Target, a bacterial DUF1543 domain-containing protein: MHSLKKENQSGGVNKLKLFLVHTGYYDKKNSDGFYEQHTNIFVIAKSVYEAREKVKQNEEYIDKKMHIDGIKEIINVEGYDLELKKVAKPQEIITYSHHQIRFLKPQ

Starting antibody Fv: VH: EVQLVESGAEVKKPGSSVKVSCKASGGTFSNLSISWVRQAPGQGLEWMGRIRVDTGRTRYAQKFQGRVTITADESTSTAYMELSSLRSEDTAVYYCARVILTIVIQLFDYWGQGTTVTVSS VL: QSALTQPASVSGSLGQSVTISCTGTSSDVPFFDYVSWYQQHPGKAPNLMIYDDVRLSGVSNRFSGSKSGNTASLTISGLQAEDEADYYCSSPIRGSKSVFGGGTKLTVL

Structure prediction before any mutation:
Amino acid sequence: MHSLKKENQSGGVNKLKLFLVHTGYYDKKNSDGFYEQHTNIFVIAKSVYEAREKVKQNEEYIDKKMHIDGIKEIINVEGYDLELKKVAKPQEIITYSHHQIRFLKPQ
Amino acid sequence: EVQLVESGAEVKKPGSSVKVSCKASGGTFSNLSISWVRQAPGQGLEWMGRIRVDTGRTRYAQKFQGRVTITADESTSTAYMELSSLRSEDTAVYYCARVILTIVIQLFDYWGQGTTVTVSS
Amino acid sequence: QSALTQPASVSGSLGQSVTISCTGTSSDVPFFDYVSWYQQHPGKAPNLMIYDDVRLSGVSNRFSGSKSGNTASLTISGLQAEDEADYYCSSPIRGSKSVFGGGTKLTVL
Repeated sequence: MHSLKKENQSGGVNKLKLFLVHTGYYDKKNSDGFYEQHTNIFVIAKSVYEAREKVKQNEEYIDKKMHIDGIKEIINVEGYDLELKKVAKPQEIITYSHHQIRFLKPQ
Repeated sequence: EVQLVESGAEVKKPGSSVKVSCKASGGTFSNLSISWVRQAPGQGLEWMGRIRVDTGRTRYAQKFQGRVTITADESTSTAYMELSSLRSEDTAVYYCARVILTIVIQLFDYWGQGTTVTVSS
Repeated sequence: QSALTQPASVSGSLGQSVTISCTGTSSDVPFFDYVSWYQQHPGKAPNLMIYDDVRLSGVSNRFSGSKSGNTASLTISGLQAEDEADYYCSSPIRGSKSVFGGGTKLTVL
């Protein structure tokens, strides 16, 4: 039991949380469907139940007939608490490819 | 900033098909998701479907499933909506719109000017 | 029938406030937190104003979004003549699809 009483001490307000949902599926384009493929889907939700239900509405989840292997709630990272702010214009996650990572330059 | 320019007005006979184009500029076309939304005279907005350009993945409203086909051509930065077996009830203005798409967010933030399609005998 | 229900029309006098409702069915709208609002003047394409309670850039603070249960609301305060338009709500629905409400005509008296 981490983060024990903090949320309860704040008067029971159900705050938004960050979840990582680990999913699996079988894809004929990869290994002829022999090996299970995996992906991770991040969702914002008030509870793990809501996170589970949100990921089921993901387009790729639906199309690939995925299943959920597990869910992590991301409470803090390296001792930093998460502050979630709604943005005026949502943006996609920035991805750095294997090639880009190998050729990063120091700042 | 994305700009969407649609093809010109069309007059069609019942039973035929129409294909409306939507040329995008001001962004990277392969990163776009494009929806088609129609509006019959004096009526409300009706979502028809969407395409993700990078994967070619589509979604169609059940009402139009089997009659609508949405495609994209990266070489010309153009999306297309084709509606077959036209009826007089398909007379409408057809809009393309860019969609900000997440799991629970679908926001139509840039719109084409609309294409009038008239279906009459 | 749309999964989102709006009143056909609302009216208000200059300087007053009006509220436009958008009610979803629980069977089709699994997450009501992300309703978006569009303004459409005659002969023009719709214009995205708000999603949930977030105004888009350039949208007057006279416009605000809120929700309670399965009902989202667009409130327009300090009504001006140029607010006379059609207003649509939209929401994601099951299957990664989308829907618009039937629209509400706002008349400024």

The site has a helical face, which includes target K54, Q57 and the acidic E59 and D63, and a loop running from target K86 to E92. In the starting design, heavy-chain CDR-H2 arginines meet the acidic residues, light-chain CDR-L1 lies against target K54 and Q57, and light-chain CDR-L2 meets the loop. Heavy-chain CDR-H3 reaches both regions. Numbering is sequential along each chain shown. All structures and binding outcomes are computational estimates, and none has been measured. Each variant is compared with the baseline, the best design up to that point.

The first variant carries light-chain Y51W, at a framework tyrosine that lies against target K86 and P90 and hydrogen-bonds to the V87 backbone. The modelled interaction gets stronger, and the variant becomes the baseline. Tryptophan keeps the contacts with target K86 and P90 and bonds to the A88 backbone instead. Its larger ring probably covers the loop better while still supplying a hydrogen-bond donor.

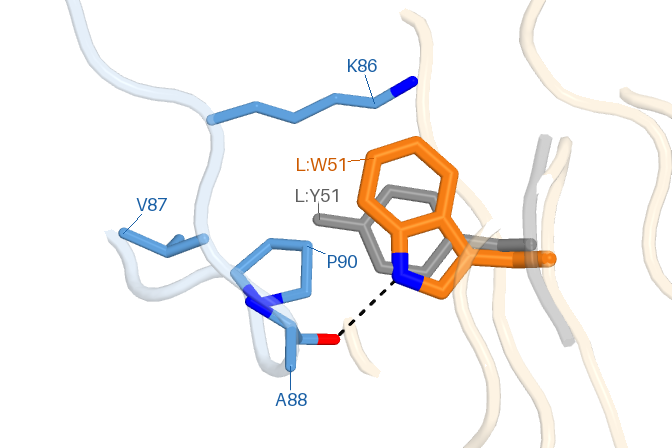
Light-chain Y51W beside target K86, V87, A88 and P90, with the old side chain gray, the new one orange and target residues blue. Each close-up shows one of several predicted models, with close polar atoms joined by dashes; only those that persist from model to model count as bonds in the text.

Light-chain W51Y is next paired with light-chain I93L, replacing the tryptophan on the target loop and an isoleucine that only grazes target Q57. This variant ranks far lower. The tyrosine returns to the target V87 backbone, the leucine remains marginal, and light-chain P30 and Y34 lose packing against the helical face. Removal of the tryptophan likely contributes, although a cost from I93L cannot be excluded.

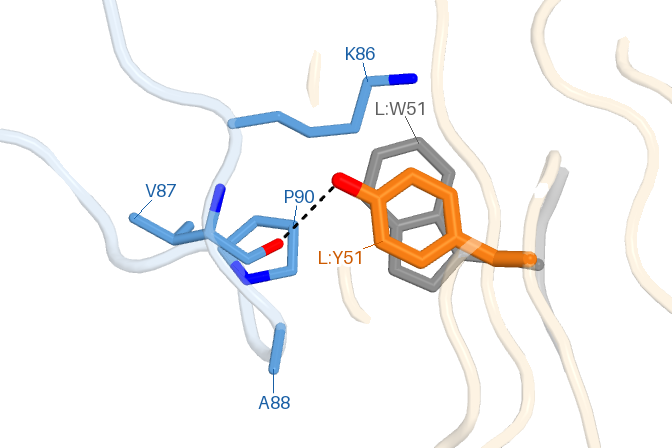
Light-chain W51Y with target K86, V87, A88 and P90.

Light-chain P30G replaces a CDR-L1 proline that rests against target Q57. By the model, the variant is less likely to bind. Glycine makes no lasting contact, and light-chain Y34 loses its packing against target K54. Proline may both supply contact surface and hold CDR-L1 in shape, which the flexible glycine would do poorly.

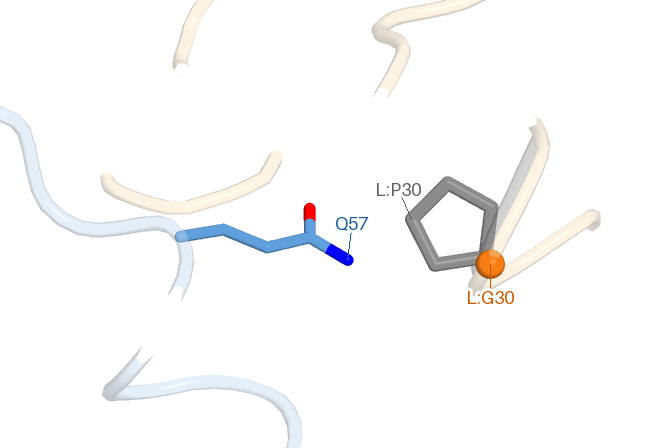
Light-chain P30G with target Q57.

Heavy-chain R57S and T102Q are introduced together. The arginine contacts target E59 and E60 and forms a salt bridge with D63, but also lies near the positive K64; the threonine scarcely reaches target Q91. The variant ranks higher, and both mutations enter the baseline. Serine hydrogen-bonds to target E59 and D63, while glutamine lies against target P90 and bonds to the Q91 backbone. Relief of charge repulsion and a longer reach to the loop are both plausible reasons, and their shares cannot be separated.

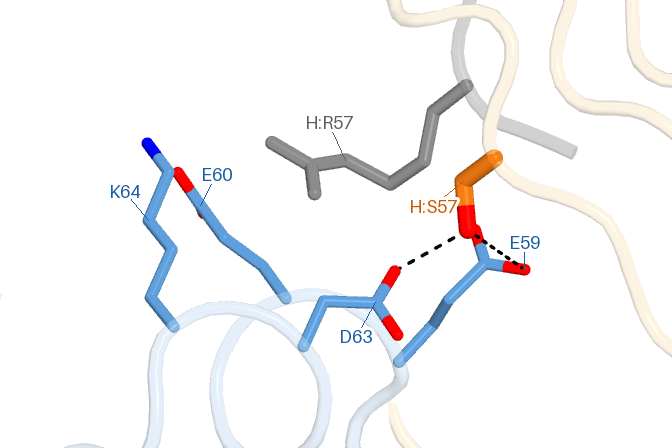
Heavy-chain R57S with target E59, E60, D63 and K64.

The next variant combines heavy-chain I100M with light-chain Y34F. The isoleucine sits against target K89 and P90, and the tyrosine both touches and hydrogen-bonds to target K54. The modelled interaction gets weaker. Methionine retains only target P90, and phenylalanine touches target K54 without the hydrogen bond. Either the missing hydroxyl or the loss of the branched side chain's fit could be responsible.

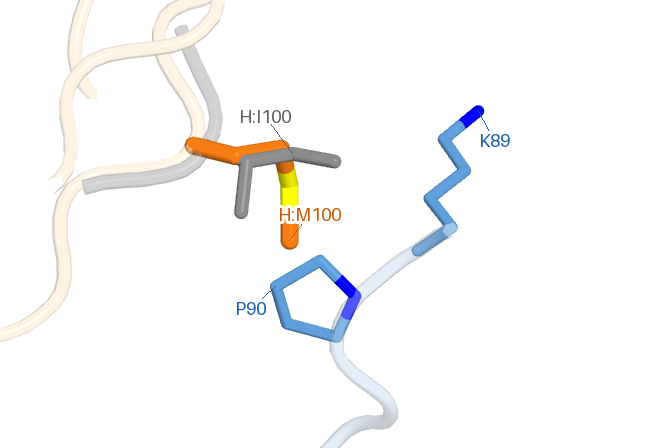
Heavy-chain I100M with target K89 and P90.

Heavy-chain Y110Q changes a tyrosine that hydrogen-bonds to target K89. The ranking is essentially unchanged, and the baseline stays. Glutamine hardly reaches the lysine, which suggests that the bond is dispensable, perhaps because heavy-chain D109 already pairs with that charge.

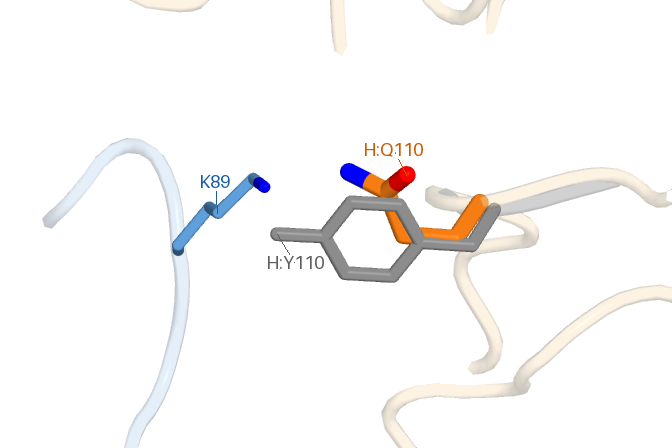
Heavy-chain Y110Q with target K89.

Light-chain D53S and S96L alter an aspartate paired with target K86 and a serine lying against target E59. The model makes this variant far less likely to bind. The salt bridge disappears, and although leucine spreads across target Q57, N58, E59 and I62, heavy-chain S57 and R59 lose contacts with target E59. The cost may come from the lost charge pair, from crowding at the acidic patch, or from both.

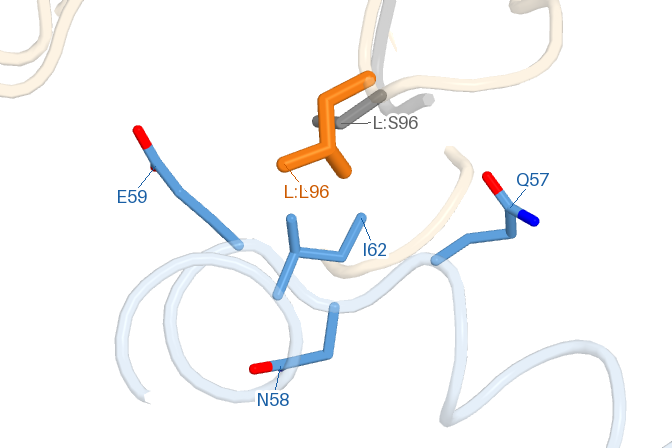
Light-chain S96L with target Q57, N58, E59 and I62.

Light-chain R94S shortens a CDR-L3 arginine that only brushes target Q57. The variant ranks lower. Serine is equally peripheral, so the contacts at this position do not explain the result. An indirect effect is possible, since packing is lost between light-chain F31 and target E50 and between heavy-chain S57 and target E59.

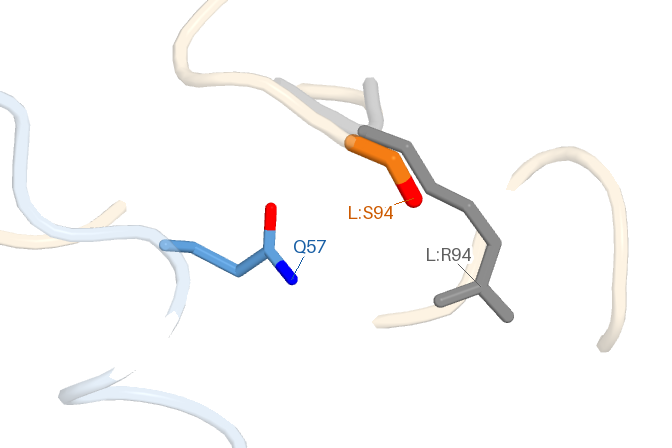
Light-chain R94S with target Q57.

Light-chain Y34D places an aspartate where tyrosine touches and hydrogen-bonds to target K54. The modelled interaction weakens. Despite its complementary charge, aspartate forms no stable contact, and heavy-chain Q102 and light-chain W51 lose some of their contacts with the target loop. It is probably too short to reach the lysine. Together with the variant containing light-chain Y34F, this suggests that the position needs a hydrogen-bonding group held at tyrosine's length.

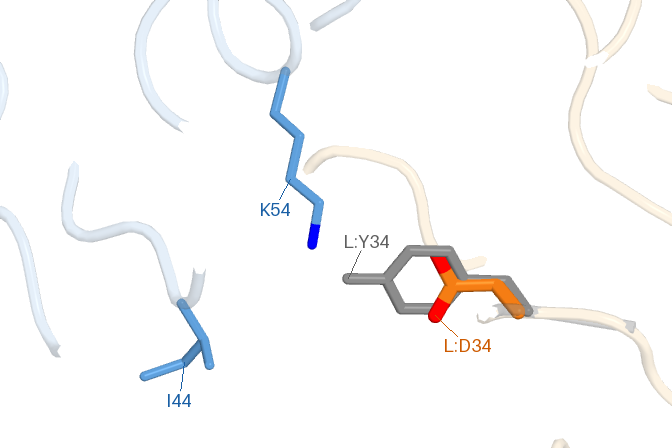
Light-chain Y34D with target I44 and K54.

Heavy-chain R59S is combined with light-chain F31L. The arginine bonds to the target E59 backbone and forms a salt bridge with D63, while the phenylalanine spans target E50, E53, K54 and Q57. This variant ranks far below the baseline. Serine falls out of contact, leucine keeps only target K54, and the antibody shifts on the site, losing the salt bridge from heavy-chain R50 to target E59. Trimming both side chains at once probably leaves the helical face poorly anchored.

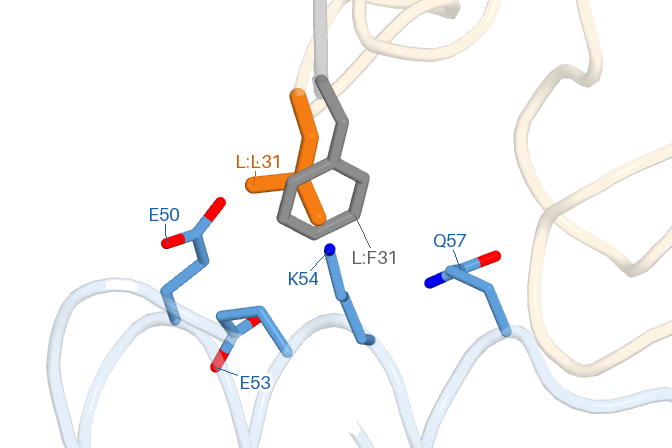
Light-chain F31L with target E50, E53, K54 and Q57.

Light-chain G95E adds a side chain to a residue that hydrogen-bonds to target Q57 through its own backbone. By the model, binding is about as likely as before, and the mutation is not carried forward. Glutamate preserves the bond, as might be expected for a contact that does not involve the side chain.

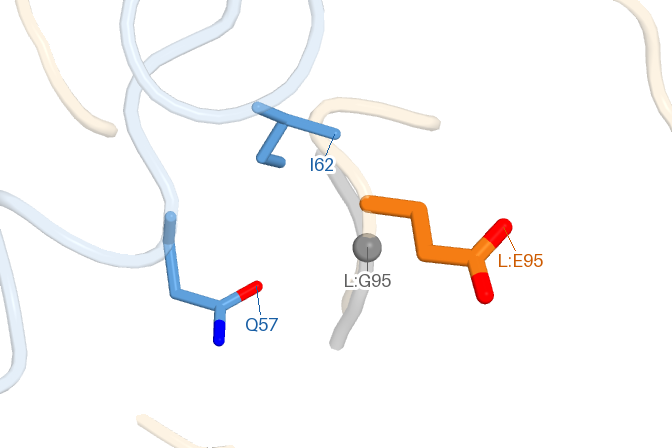
Light-chain G95E with target Q57 and I62.

Heavy-chain D54S and light-chain L56Q replace an aspartate with no consistent target contact and a leucine resting on target A88. The modelled interaction strengthens, and both join the baseline. Glutamine keeps the packing and adds a hydrogen bond to the target A88 backbone. Serine remains out of contact, but nearby heavy-chain R52 gains a salt bridge with target E59. Removing a negative charge may free that arginine for the target, though the new hydrogen bond could equally account for the gain.

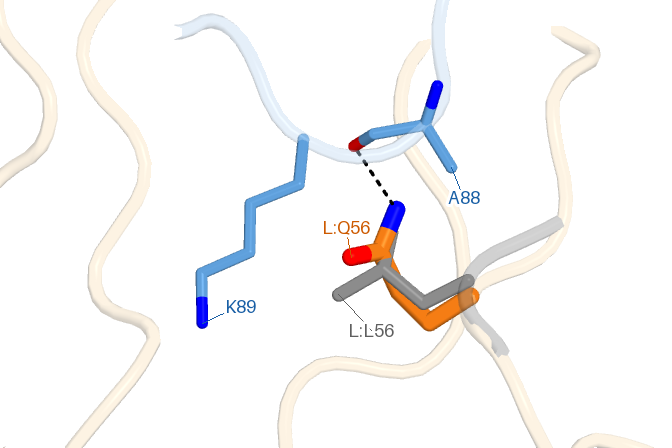
Light-chain L56Q with target A88 and K89.

Heavy-chain R98P and Y110V both concern target K89, which lies near the arginine's like charge and hydrogen-bonds to the tyrosine. The variant ranks about level with the baseline, which is retained. Neither new residue holds a contact with the target. The loss of repulsion may offset the loss of the bond, or, as heavy-chain Y110Q suggests for the bond, each may matter little.

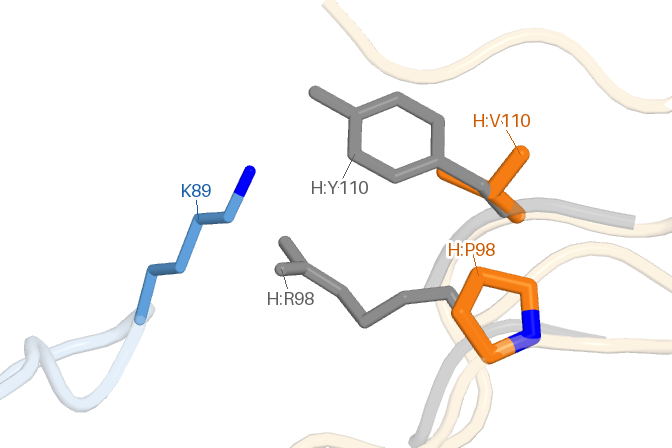
Heavy-chain Y110V and R98P with target K89.

Heavy-chain L101R and light-chain S96R put arginines near target E59, which the leucine grazes and the serine lies against. The modelled interaction becomes much weaker. Heavy-chain R101 forms a salt bridge with target E59, and light-chain R96 contacts target Q57, E59 and I62. However, heavy-chain R52, S57 and R59 all lose interactions with that glutamate. The new arginines appear to displace existing partners, and the resemblance to the variant containing light-chain S96L points to crowding, without isolating it.

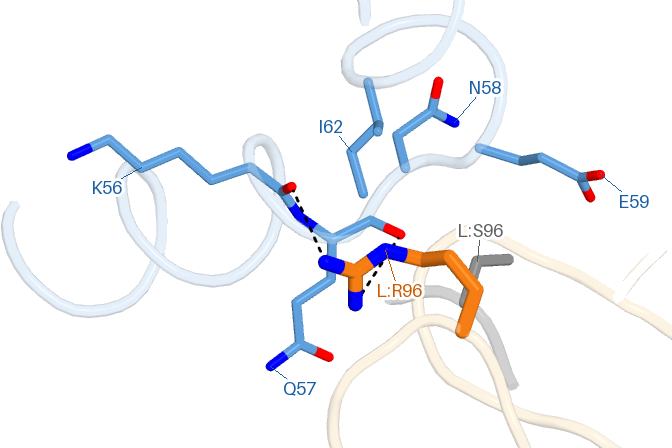
Light-chain S96R with target K56, Q57, N58, E59 and I62.

Heavy-chain S57T is paired with light-chain W51Y. The serine hydrogen-bonds to target E59 and D63; in this baseline, the tryptophan covers target K86 and A88 and bonds to the V87 and A88 backbone. The variant is much less likely to bind, by the model. Threonine merely touches target E59, and tyrosine only target P90. The loss of hydrogen bonds in both regions is the likely cause, in keeping with the earlier preference for tryptophan.

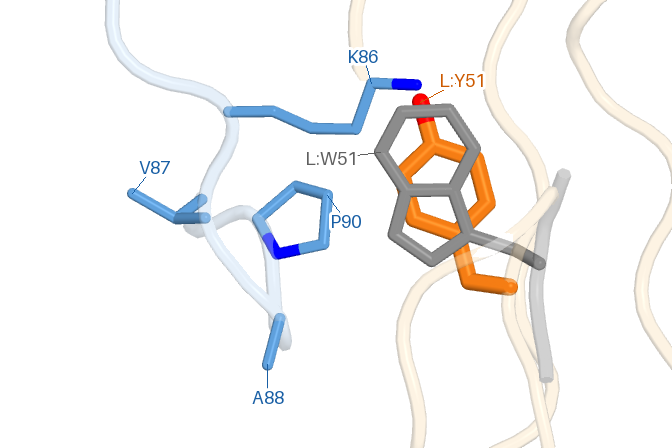
Light-chain W51Y with target K86, V87, A88 and P90.

Heavy-chain L107I and light-chain F31L change a leucine on target P90 and the phenylalanine spanning target E50, E53, K54 and Q57. The variant ranks lower. Isoleucine still meets target P90, but the new leucine gives up target E50 and Q57, and light-chain D33 loses a salt bridge with target K46. Reduced coverage of the helix is a plausible reason, although light-chain F31L is never tested alone.

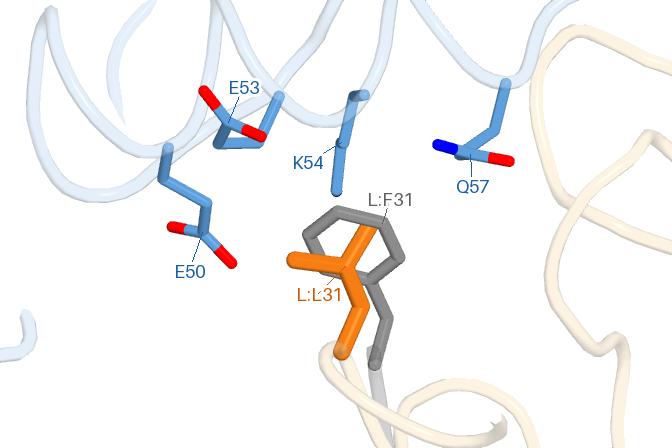
Light-chain F31L with target E50, E53, K54 and Q57.

The best design overall carries heavy-chain D54S, R57S and T102Q with light-chain Y51W and L56Q. It ranks far higher than the start, and its interface is predicted with confidence.

Final sequence: VH: EVQLVESGAEVKKPGSSVKVSCKASGGTFSNLSISWVRQAPGQGLEWMGRIRVSTGSTRYAQKFQGRVTITADESTSTAYMELSSLRSEDTAVYYCARVILQIVIQLFDYWGQGTTVTVSS VL: QSALTQPASVSGSLGQSVTISCTGTSSDVPFFDYVSWYQQHPGKAPNLMIWDDVRQSGVSNRFSGSKSGNTASLTISGLQAEDEADYYCSSPIRGSKSVFGGGTKLTVL

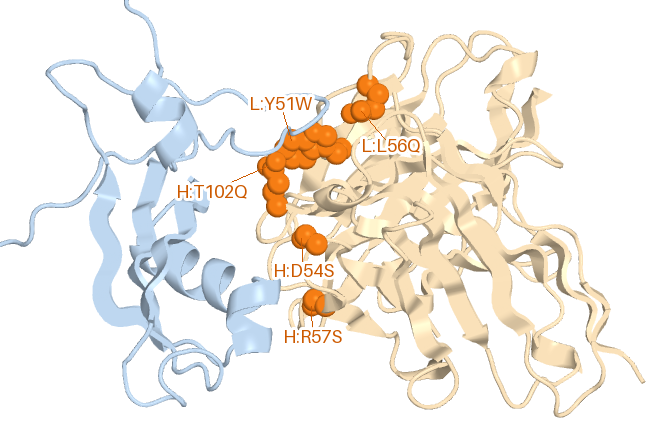
The final complex, with the target pale blue, the antibody pale orange and side chains that differ from the start shown as orange spheres.

Along the target loop, the predictions favor side chains that both pack and hydrogen-bond to the backbone. Light-chain W51 is the clearest case, with light-chain Q56 and heavy-chain Q102 supported by paired mutations. Around them, light-chain D52 and D53 pair with target K86, and the nonpolar heavy-chain I100 and L107 cover target P90. On the helical face, the predictions favor light-chain P30, an aromatic ring at light-chain position 31, and light-chain Y34 reaching target K54. The acidic target E59 and D63 are best served by heavy-chain R50, R52 and R59, with small polar residues at heavy-chain positions 54 and 57 and light-chain position 96.

Heavy-chain Y110 and light-chain G95 tolerate the substitutions tried, whereas light-chain R94 is preferred to serine despite its slight contact. The predictions disfavor shrinking the light-chain aromatic residues, and they rank variants far lower when these remove heavy-chain R59 or light-chain D53, or add bulk beside target E59, although each of those changes comes with a second mutation.